# Reviewing a minibinder against RimM

The target was ribosome maturation factor RimM from Buchnera aphidicola, possibly a single domain of it, and the binder was a 71-residue miniprotein. All structures and binding outcomes here were computed rather than measured.

Target sequence: MINTTNKCFKNLIIAQFGSPNGILGWIRVFSFTENKKNIFKYFPWYIQNKKKITHVQSWKDRNKYFVIKIENIQTRCMANTLKNCHIYINSNILPKLQNEDYYWKDIISCSIYNIQNQKLGIVTNLIKTPAHDVLVISNKSKNNIKVNKNILIPFIEKKIIKKVSIIEKTIIVDWNYNFE

Starting binder: QLNLPYDVDDLGRMGMLDVMRRFRQASPRANRDFQKLAQALLDRPGLSESERRKARGMVLNMAFYLENKDQ

The predicted pose of the binder on its target:
Amino acid sequence: MINTTNKCFKNLIIAQFGSPNGILGWIRVFSFTENKKNIFKYFPWYIQNKKKITHVQSWKDRNKYFVIKIENIQTRCMANTLKNCHIYINSNILPKLQNEDYYWKDIISCSIYNIQNQKLGIVTNLIKTPAHDVLVISNKSKNNIKVNKNILIPFIEKKIIKKVSIIEKTIIVDWNYNFE
Amino acid sequence: QLNLPYDVDDLGRMGMLDVMRRFRQASPRANRDFQKLAQALLDRPGLSESERRKARGMVLNMAFYLENKDQ
């Protein structure tokens, strides 16, 4: 039996408890996420050597932190046992998050492949439109030339853009390139 | 000299979870470069409270991941 706890499965730290707030068990929480309210979307919360928390009874936004009320934490003394503890969640949510705006430096110079693993070219530019960005792809392996034919692929995640790897500089698309 | 397409300003514009998604997929050498950038971001003068919390979250999570990855 190995459980232990929370150390064996690559958790993410999303917040930290601060000092108790008052005498009725409320406690401060400092979020590390960009949208600080998102911590309330990522239950259960794991705290080292404590039972997991599946929801909070109430919370209030105090600009720099939240003040939260947890079931069965009803006194300052009880709340103080959480002070300075980190709040962990399971890291398996990372692949599922779709809240990333790709930065243009990440995308320029990426190689584009279709889902059949054929290289379509390299991203040379992005065109911004009100609905979505459009990748401009140049295919230098063609012979030459000043051909003013760039391939334009809408940056629509899931439907067209299947995978983006910024570190490997590759993008996989489901795009019916061309023939006509 | 860093082996990443990002500078400190780029990390400052990204969310902590977005940075960690890239960090966990990166090579060990790129991991060290991410740590240098996150620390540089945390050390900047004039950070807002939100910016400081996010940068601290990056530094903390990167250290935690590396410490537990090599067990």

The site combined a largely hydrophobic surface (target Leu12, Ile13, Phe30, Phe32, Tyr88, Leu94 and Leu97) with charged residues such as Glu34, Lys64, Lys105 and Asp106. The binder engaged it mainly through its second and fourth helices. Each round tested one mutation against the baseline, the best design up to that point.

## Round 1: leucine 60 to phenylalanine

Binder Leu60, in helix 4, lay against target Ile13, Phe32 and His86. With phenylalanine there, predicted affinity decreased. The ring kept only the Phe32 contact, and binder Tyr6 lost touch with target Asp106. The larger, flatter side chain probably fitted this spot less well.

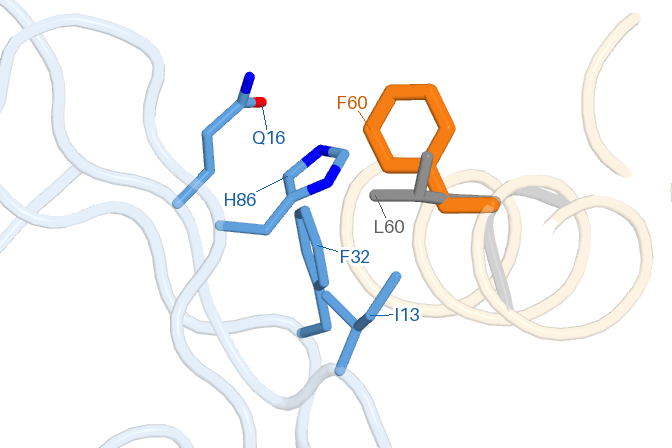
Leucine 60 to phenylalanine near target Ile13, Gln16, Phe32 and His86, with the old binder overlaid on the new pose (old side chain gray, new orange, target blue). In every panel, a dashed line is a polar contact in that particular model; the discussion ignores those that don't recur across predictions.

## Round 2: arginine 22 to leucine

Binder Arg22, in helix 2, formed a salt bridge with target Asp106. The modelled interaction got much weaker with leucine. The new residue found no lasting partner, the binder shifted, and the links from binder Tyr6 to target Asp106 and binder Lys54 to target Glu34 disappeared. The original charge pair may have held the binder in position.

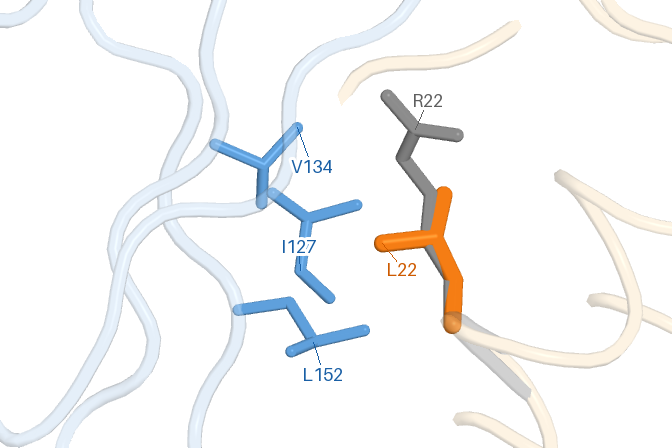
Arginine 22 to leucine with target Ile127, Val134 and Leu152, the old binder overlaid on the new pose.

## Round 3: phenylalanine 64 to histidine

Binder Phe64, in helix 4, rested on target Ile13 and Tyr88. The histidine variant was about level by the score. It kept both contacts, while binder Asp10 reached target Lys105. A smaller, more polar ring apparently served equally well.

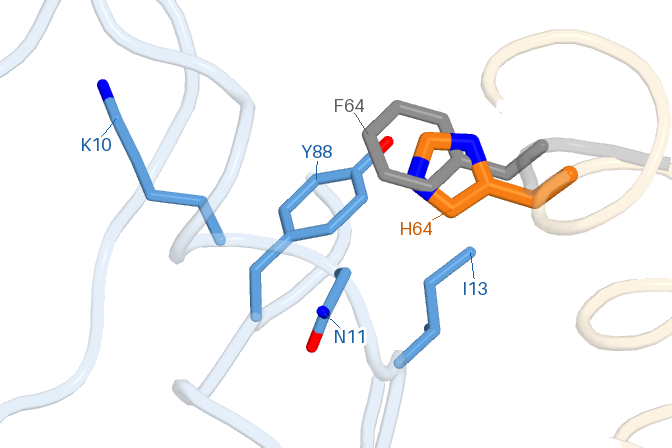
Phenylalanine 64 to histidine beside target Lys10, Asn11, Ile13 and Tyr88.

## Round 4: arginine 13 to methionine

Binder Arg13, in helix 1, only grazed target Tyr103. The predicted effect of methionine was strongly negative. The variant could not be placed reliably on the target, and so faint an original contact does not explain the loss.

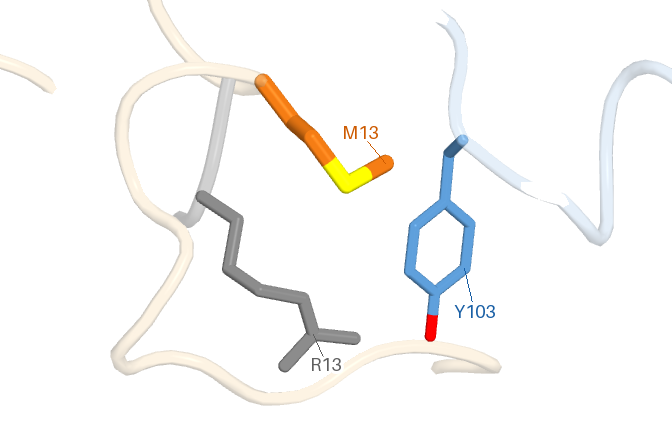
Arginine 13 to methionine near target Tyr103, the variant overlaid on the earlier pose.

## Round 5: lysine 54 to histidine

Binder Lys54, in helix 4, lay along target Glu34 and made a salt bridge with it. Predicted affinity hardly moved. Histidine still touched Glu34, without the bridge. Elsewhere, binder Asp18 hydrogen-bonded to target Tyr103, binder Arg21 paired with target Asp101, and binder Arg22 met target Leu97. Either the bridge mattered little or these gains offset it.

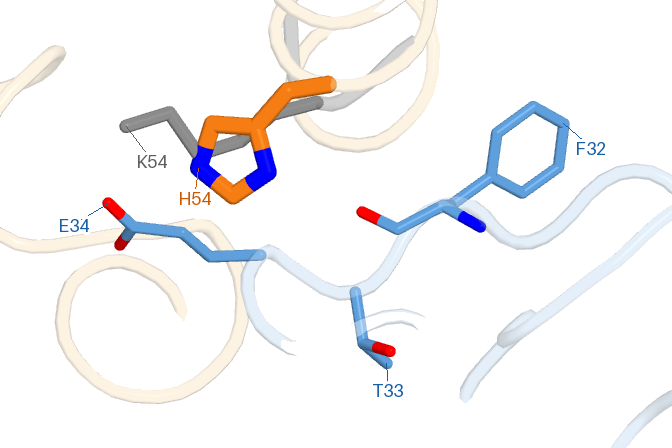
Lysine 54 to histidine beside target Phe32, Thr33 and Glu34.

## Round 6: arginine 53 to lysine

Binder Arg53, in helix 4, contacted target Phe30 and Ser31 and hydrogen-bonded to the Ser31 backbone. The predicted effect was neutral. Lysine lay against target Phe30 and Phe32 and bonded to the backbone of target Lys64 instead. Both side chains offer a long aliphatic stem and a hydrogen-bond donor, which may be all this position needed.

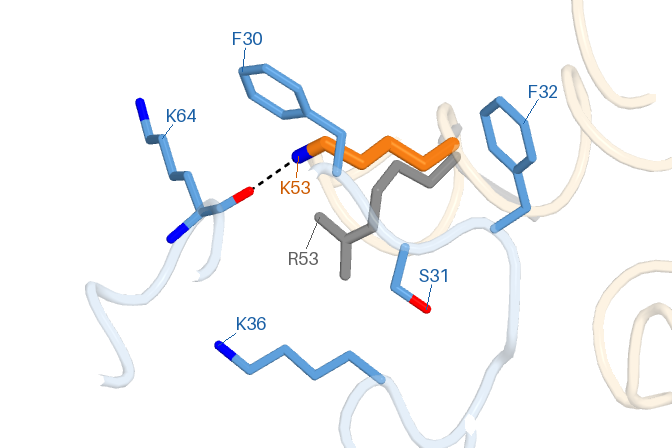
Arginine 53 to lysine among target Phe30, Ser31, Phe32, Lys36 and Lys64.

## Round 7: serine 50 to histidine

Binder Ser50, in helix 4, had no persistent contact with the target. Predicted affinity increased, and this variant became the baseline. Histidine hydrogen-bonded to the backbone of target Thr33 and leaned on target Lys36. Binder Asp10 also met target Lys105, and binder Glu49 formed a salt bridge with target Lys64. The longer polar side chain probably spanned a gap that serine could not.

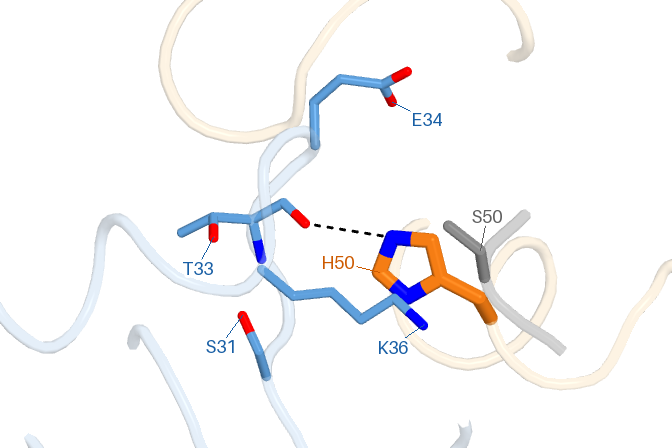
Serine 50 to histidine near target Ser31, Thr33, Glu34 and Lys36.

## Round 8: phenylalanine 64 to tryptophan

In the new baseline, binder Phe64 touched target Asn11, Ile13 and Tyr88. Tryptophan proved far inferior by the score. No dependable binding arrangement emerged. Since histidine had been tolerated, the double ring was plausibly too bulky.

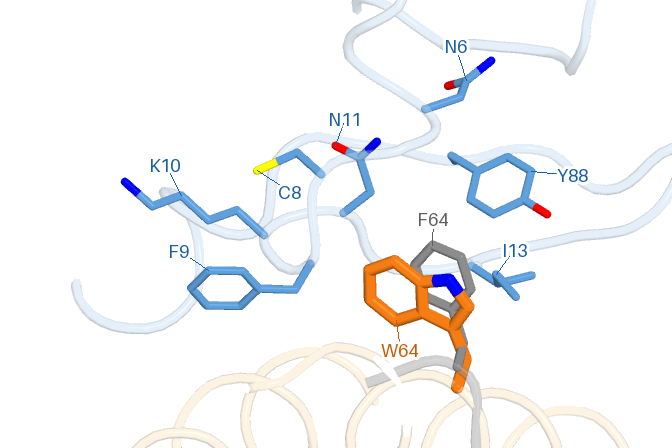
Phenylalanine 64 to tryptophan, overlaid on the earlier pose, with target Asn6, Cys8, Phe9, Lys10, Asn11, Ile13 and Tyr88.

## Round 9: glutamate 49 to glutamine

Binder Glu49, in helix 4, sat against target Lys64 in a salt bridge. The modelled interaction stayed about as strong. Glutamine preserved the contact without the charge, suggesting that this bridge had contributed little to round 7's gain.

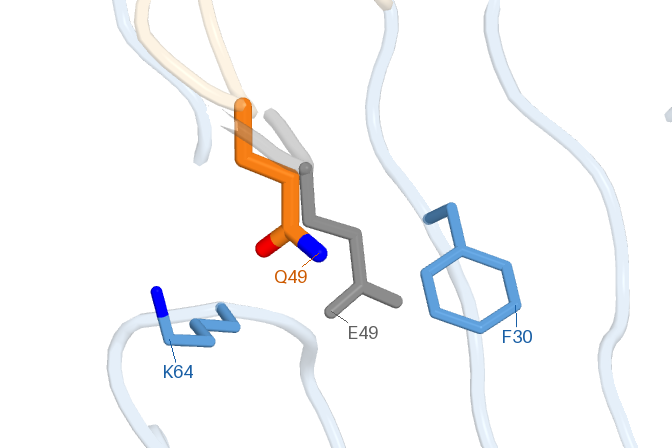
Glutamate 49 to glutamine beside target Phe30 and Lys64.

## Round 10: asparagine 61 to leucine

Binder Asn61, in helix 4, touched target Ile13 and hydrogen-bonded to its backbone. Predicted affinity decreased sharply. The binder's placement became uncertain. Leucine is similar in size but has no side-chain hydrogen-bonding groups, so it may have left the edge of the target strand without a partner.

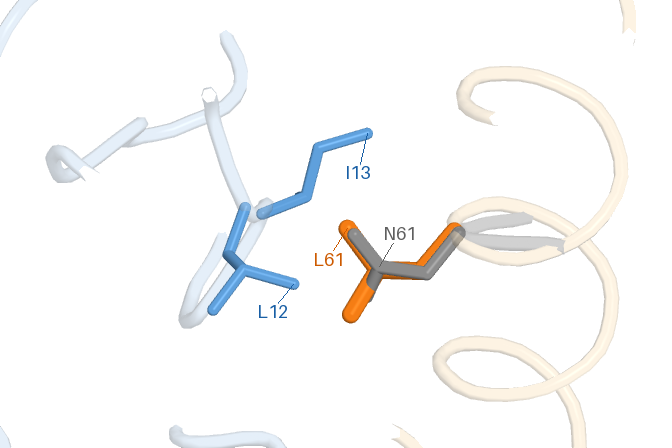
Asparagine 61 to leucine by target Leu12 and Ile13, the variant overlaid on the earlier pose.

## Round 11: glycine 15 to histidine

Binder Gly15, in the loop before helix 2, just brushed target Glu34. This mutation had a negative predicted effect. Histidine made fuller contact with Glu34, but binder Asp7 lost its salt bridge to target Lys105. The loop may have depended on backbone angles that glycine adopts more readily.

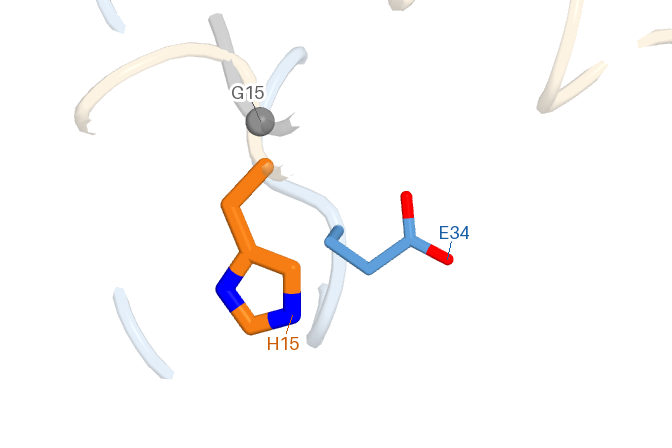
Glycine 15 to histidine next to target Glu34.

## Round 12: tyrosine 6 to lysine

Binder Tyr6, in a loop, contacted target Tyr103 and Asp106 and hydrogen-bonded to the latter. By the score, lysine was neither superior nor inferior. It made no sustained contact. Binder Asp7 and Asp10 also let go of target Lys105, and binder Arg13 lost a hydrogen bond to target Tyr103. These interactions apparently added little.

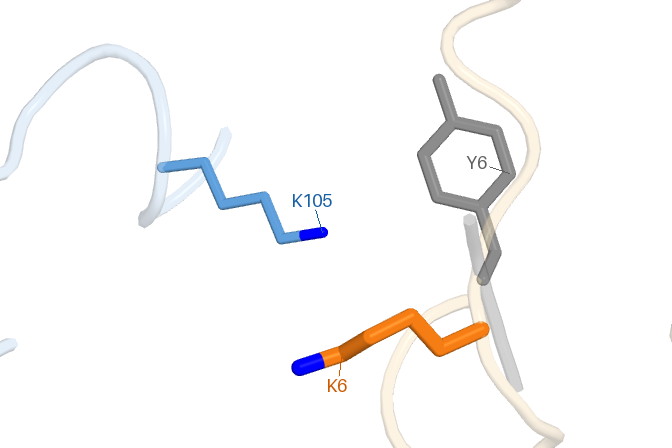
Tyrosine 6 to lysine near target Lys105, the old binder overlaid on the new pose.

## Round 13: lysine 54 to asparagine

Binder Lys54 still had its contact and salt bridge with target Glu34. The modelled interaction was essentially unchanged. Asparagine bonded to the backbone of target Phe32. Binder Phe64 reached target Cys8, and binder Asp18 approached the like-charged target Glu34. Binder Leu17 left target Tyr42 and Leu97, and binder Arg21 left target Leu94. As in round 5, the bridge looked replaceable.

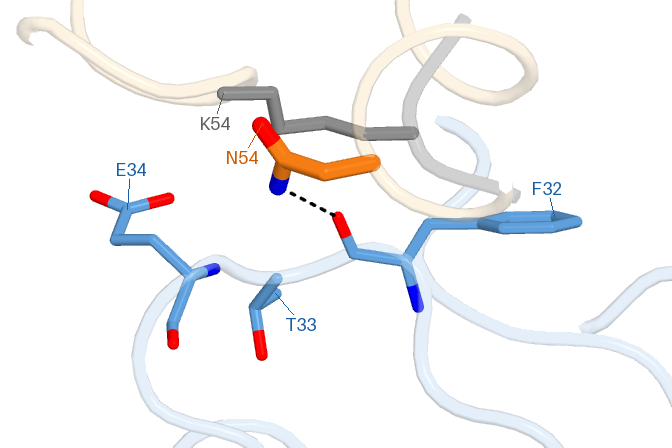
Lysine 54 to asparagine beside target Phe32, Thr33 and Glu34.

## Round 14: arginine 13 to isoleucine

Binder Arg13 hydrogen-bonded to target Tyr103 in this baseline. With isoleucine, the modelled interaction got far weaker. As with methionine, there was no trustworthy model of the complex. The hydrogen bond is an unlikely explanation, having vanished harmlessly in round 12. Arginine's charge, or a role in the binder's own fold, may have mattered more.

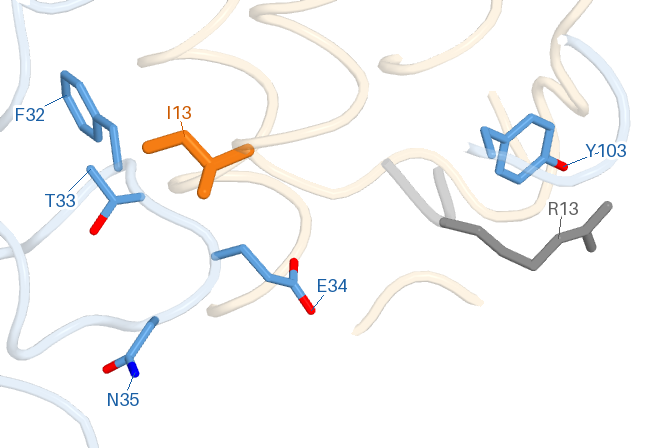
Arginine 13 to isoleucine, overlaid on the earlier pose, with target Phe32, Thr33, Glu34, Asn35 and Tyr103.

## Round 15: aspartate 18 to glutamate

Binder Asp18, in helix 2, hydrogen-bonded to target Asn99. Predicted affinity held roughly steady. Glutamate had no regular partner, while binder Lys54 gained contact with target Thr33. The bond to Asn99 seemed dispensable.

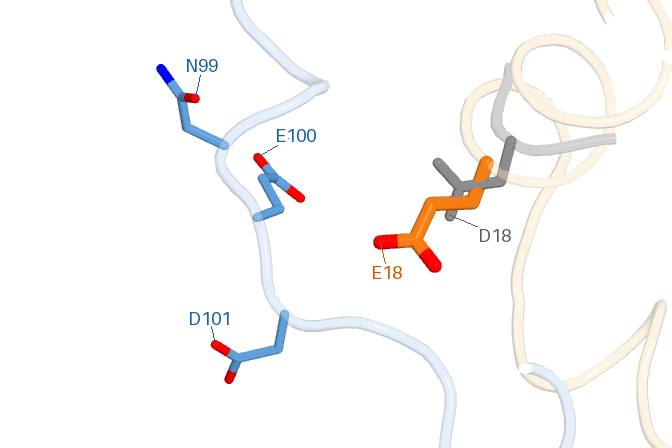
Aspartate 18 to glutamate near target Asn99, Glu100 and Asp101.

## Round 16: glycine 57 to alanine

Binder Gly57, in helix 4, made only glancing contact with target Phe32. The alanine variant was far superior by the score and became the baseline. Its methyl group nestled against target Ile13 and Phe32, and the binder repositioned. Binder Met16 formed a backbone-to-backbone hydrogen bond with target Phe32, and binder Leu17 reached target Leu12.

The gain came even though binder Arg13 lost its bond to target Tyr103, binder Glu49 left target Lys64, and binder Asp18 neared the like-charged target Glu34. Alanine probably filled a small hydrophobic gap and may also have steadied the helix.

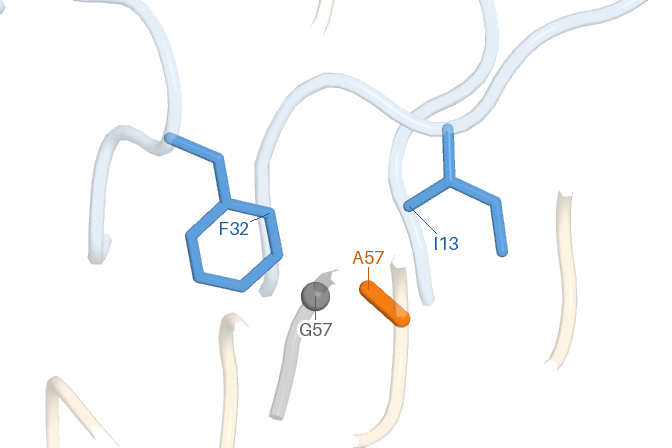
Glycine 57 to alanine by target Ile13 and Phe32.

## Round 17: leucine 60 to glutamate

Binder Leu60 now rested only on target Ile13. The predicted effect of glutamate was negligible. It merely skimmed target Ile13 and His86, so hydrophobic contact here seemed optional in this pose. The earlier penalty for phenylalanine may have reflected its bulk.

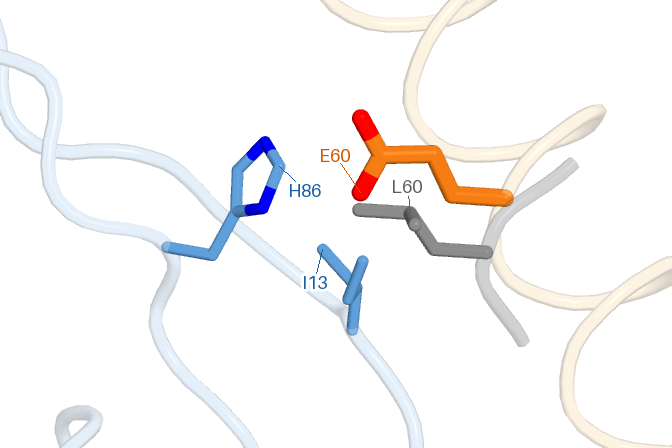
Leucine 60 to glutamate beside target Ile13 and His86.

## The best design and what RimM wants

The best design came from round 16 and carried two mutations, serine 50 to histidine and glycine 57 to alanine. Its predicted affinity was much higher than the starting binder's, and its interface was modelled with confidence.

Final binder: QLNLPYDVDDLGRMGMLDVMRRFRQASPRANRDFQKLAQALLDRPGLSEHERRKARAMVLNMAFYLENKDQ

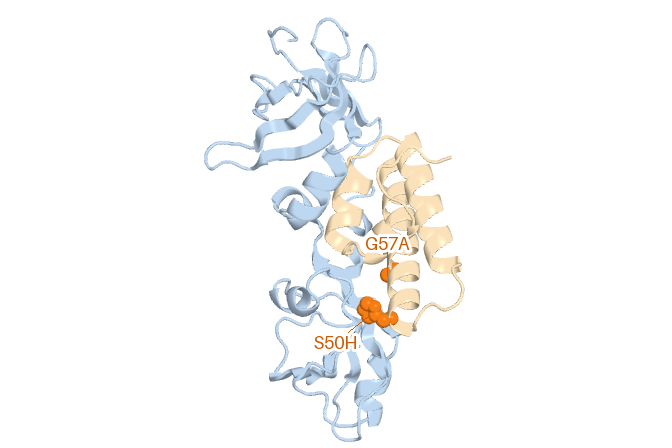
The final complex, with the target pale blue, the binder pale orange and the side chains that differ from the start as orange spheres.

The predictions favored a close fit around target Ile13 and Phe32, with a small hydrophobic alanine at binder position 57 and a hydrogen-bonding asparagine at 61 facing the Ile13 backbone. At 50 they favored histidine, which in the final model touched target Phe30 and bonded to the backbone of target Ser31. At 53, either arginine or lysine served beside target Phe30. Binder Met16, Leu17 and Met20 covered the hydrophobic surface that included target Leu12, Phe32, Leu94 and Leu97, though none was mutated.

The predictions also favored keeping binder Arg22 opposite target Asp106, binder Arg13 despite its sparse contacts, and binder Gly15 in the loop. Binder positions 6, 18, 49 and 54 tolerated the polar replacements tried, as did 60 with glutamate and 64 with histidine. The changes to avoid, by these predictions, were hydrophobic replacements at 13, 22 and 61, and added bulk at 15, 60 and 64.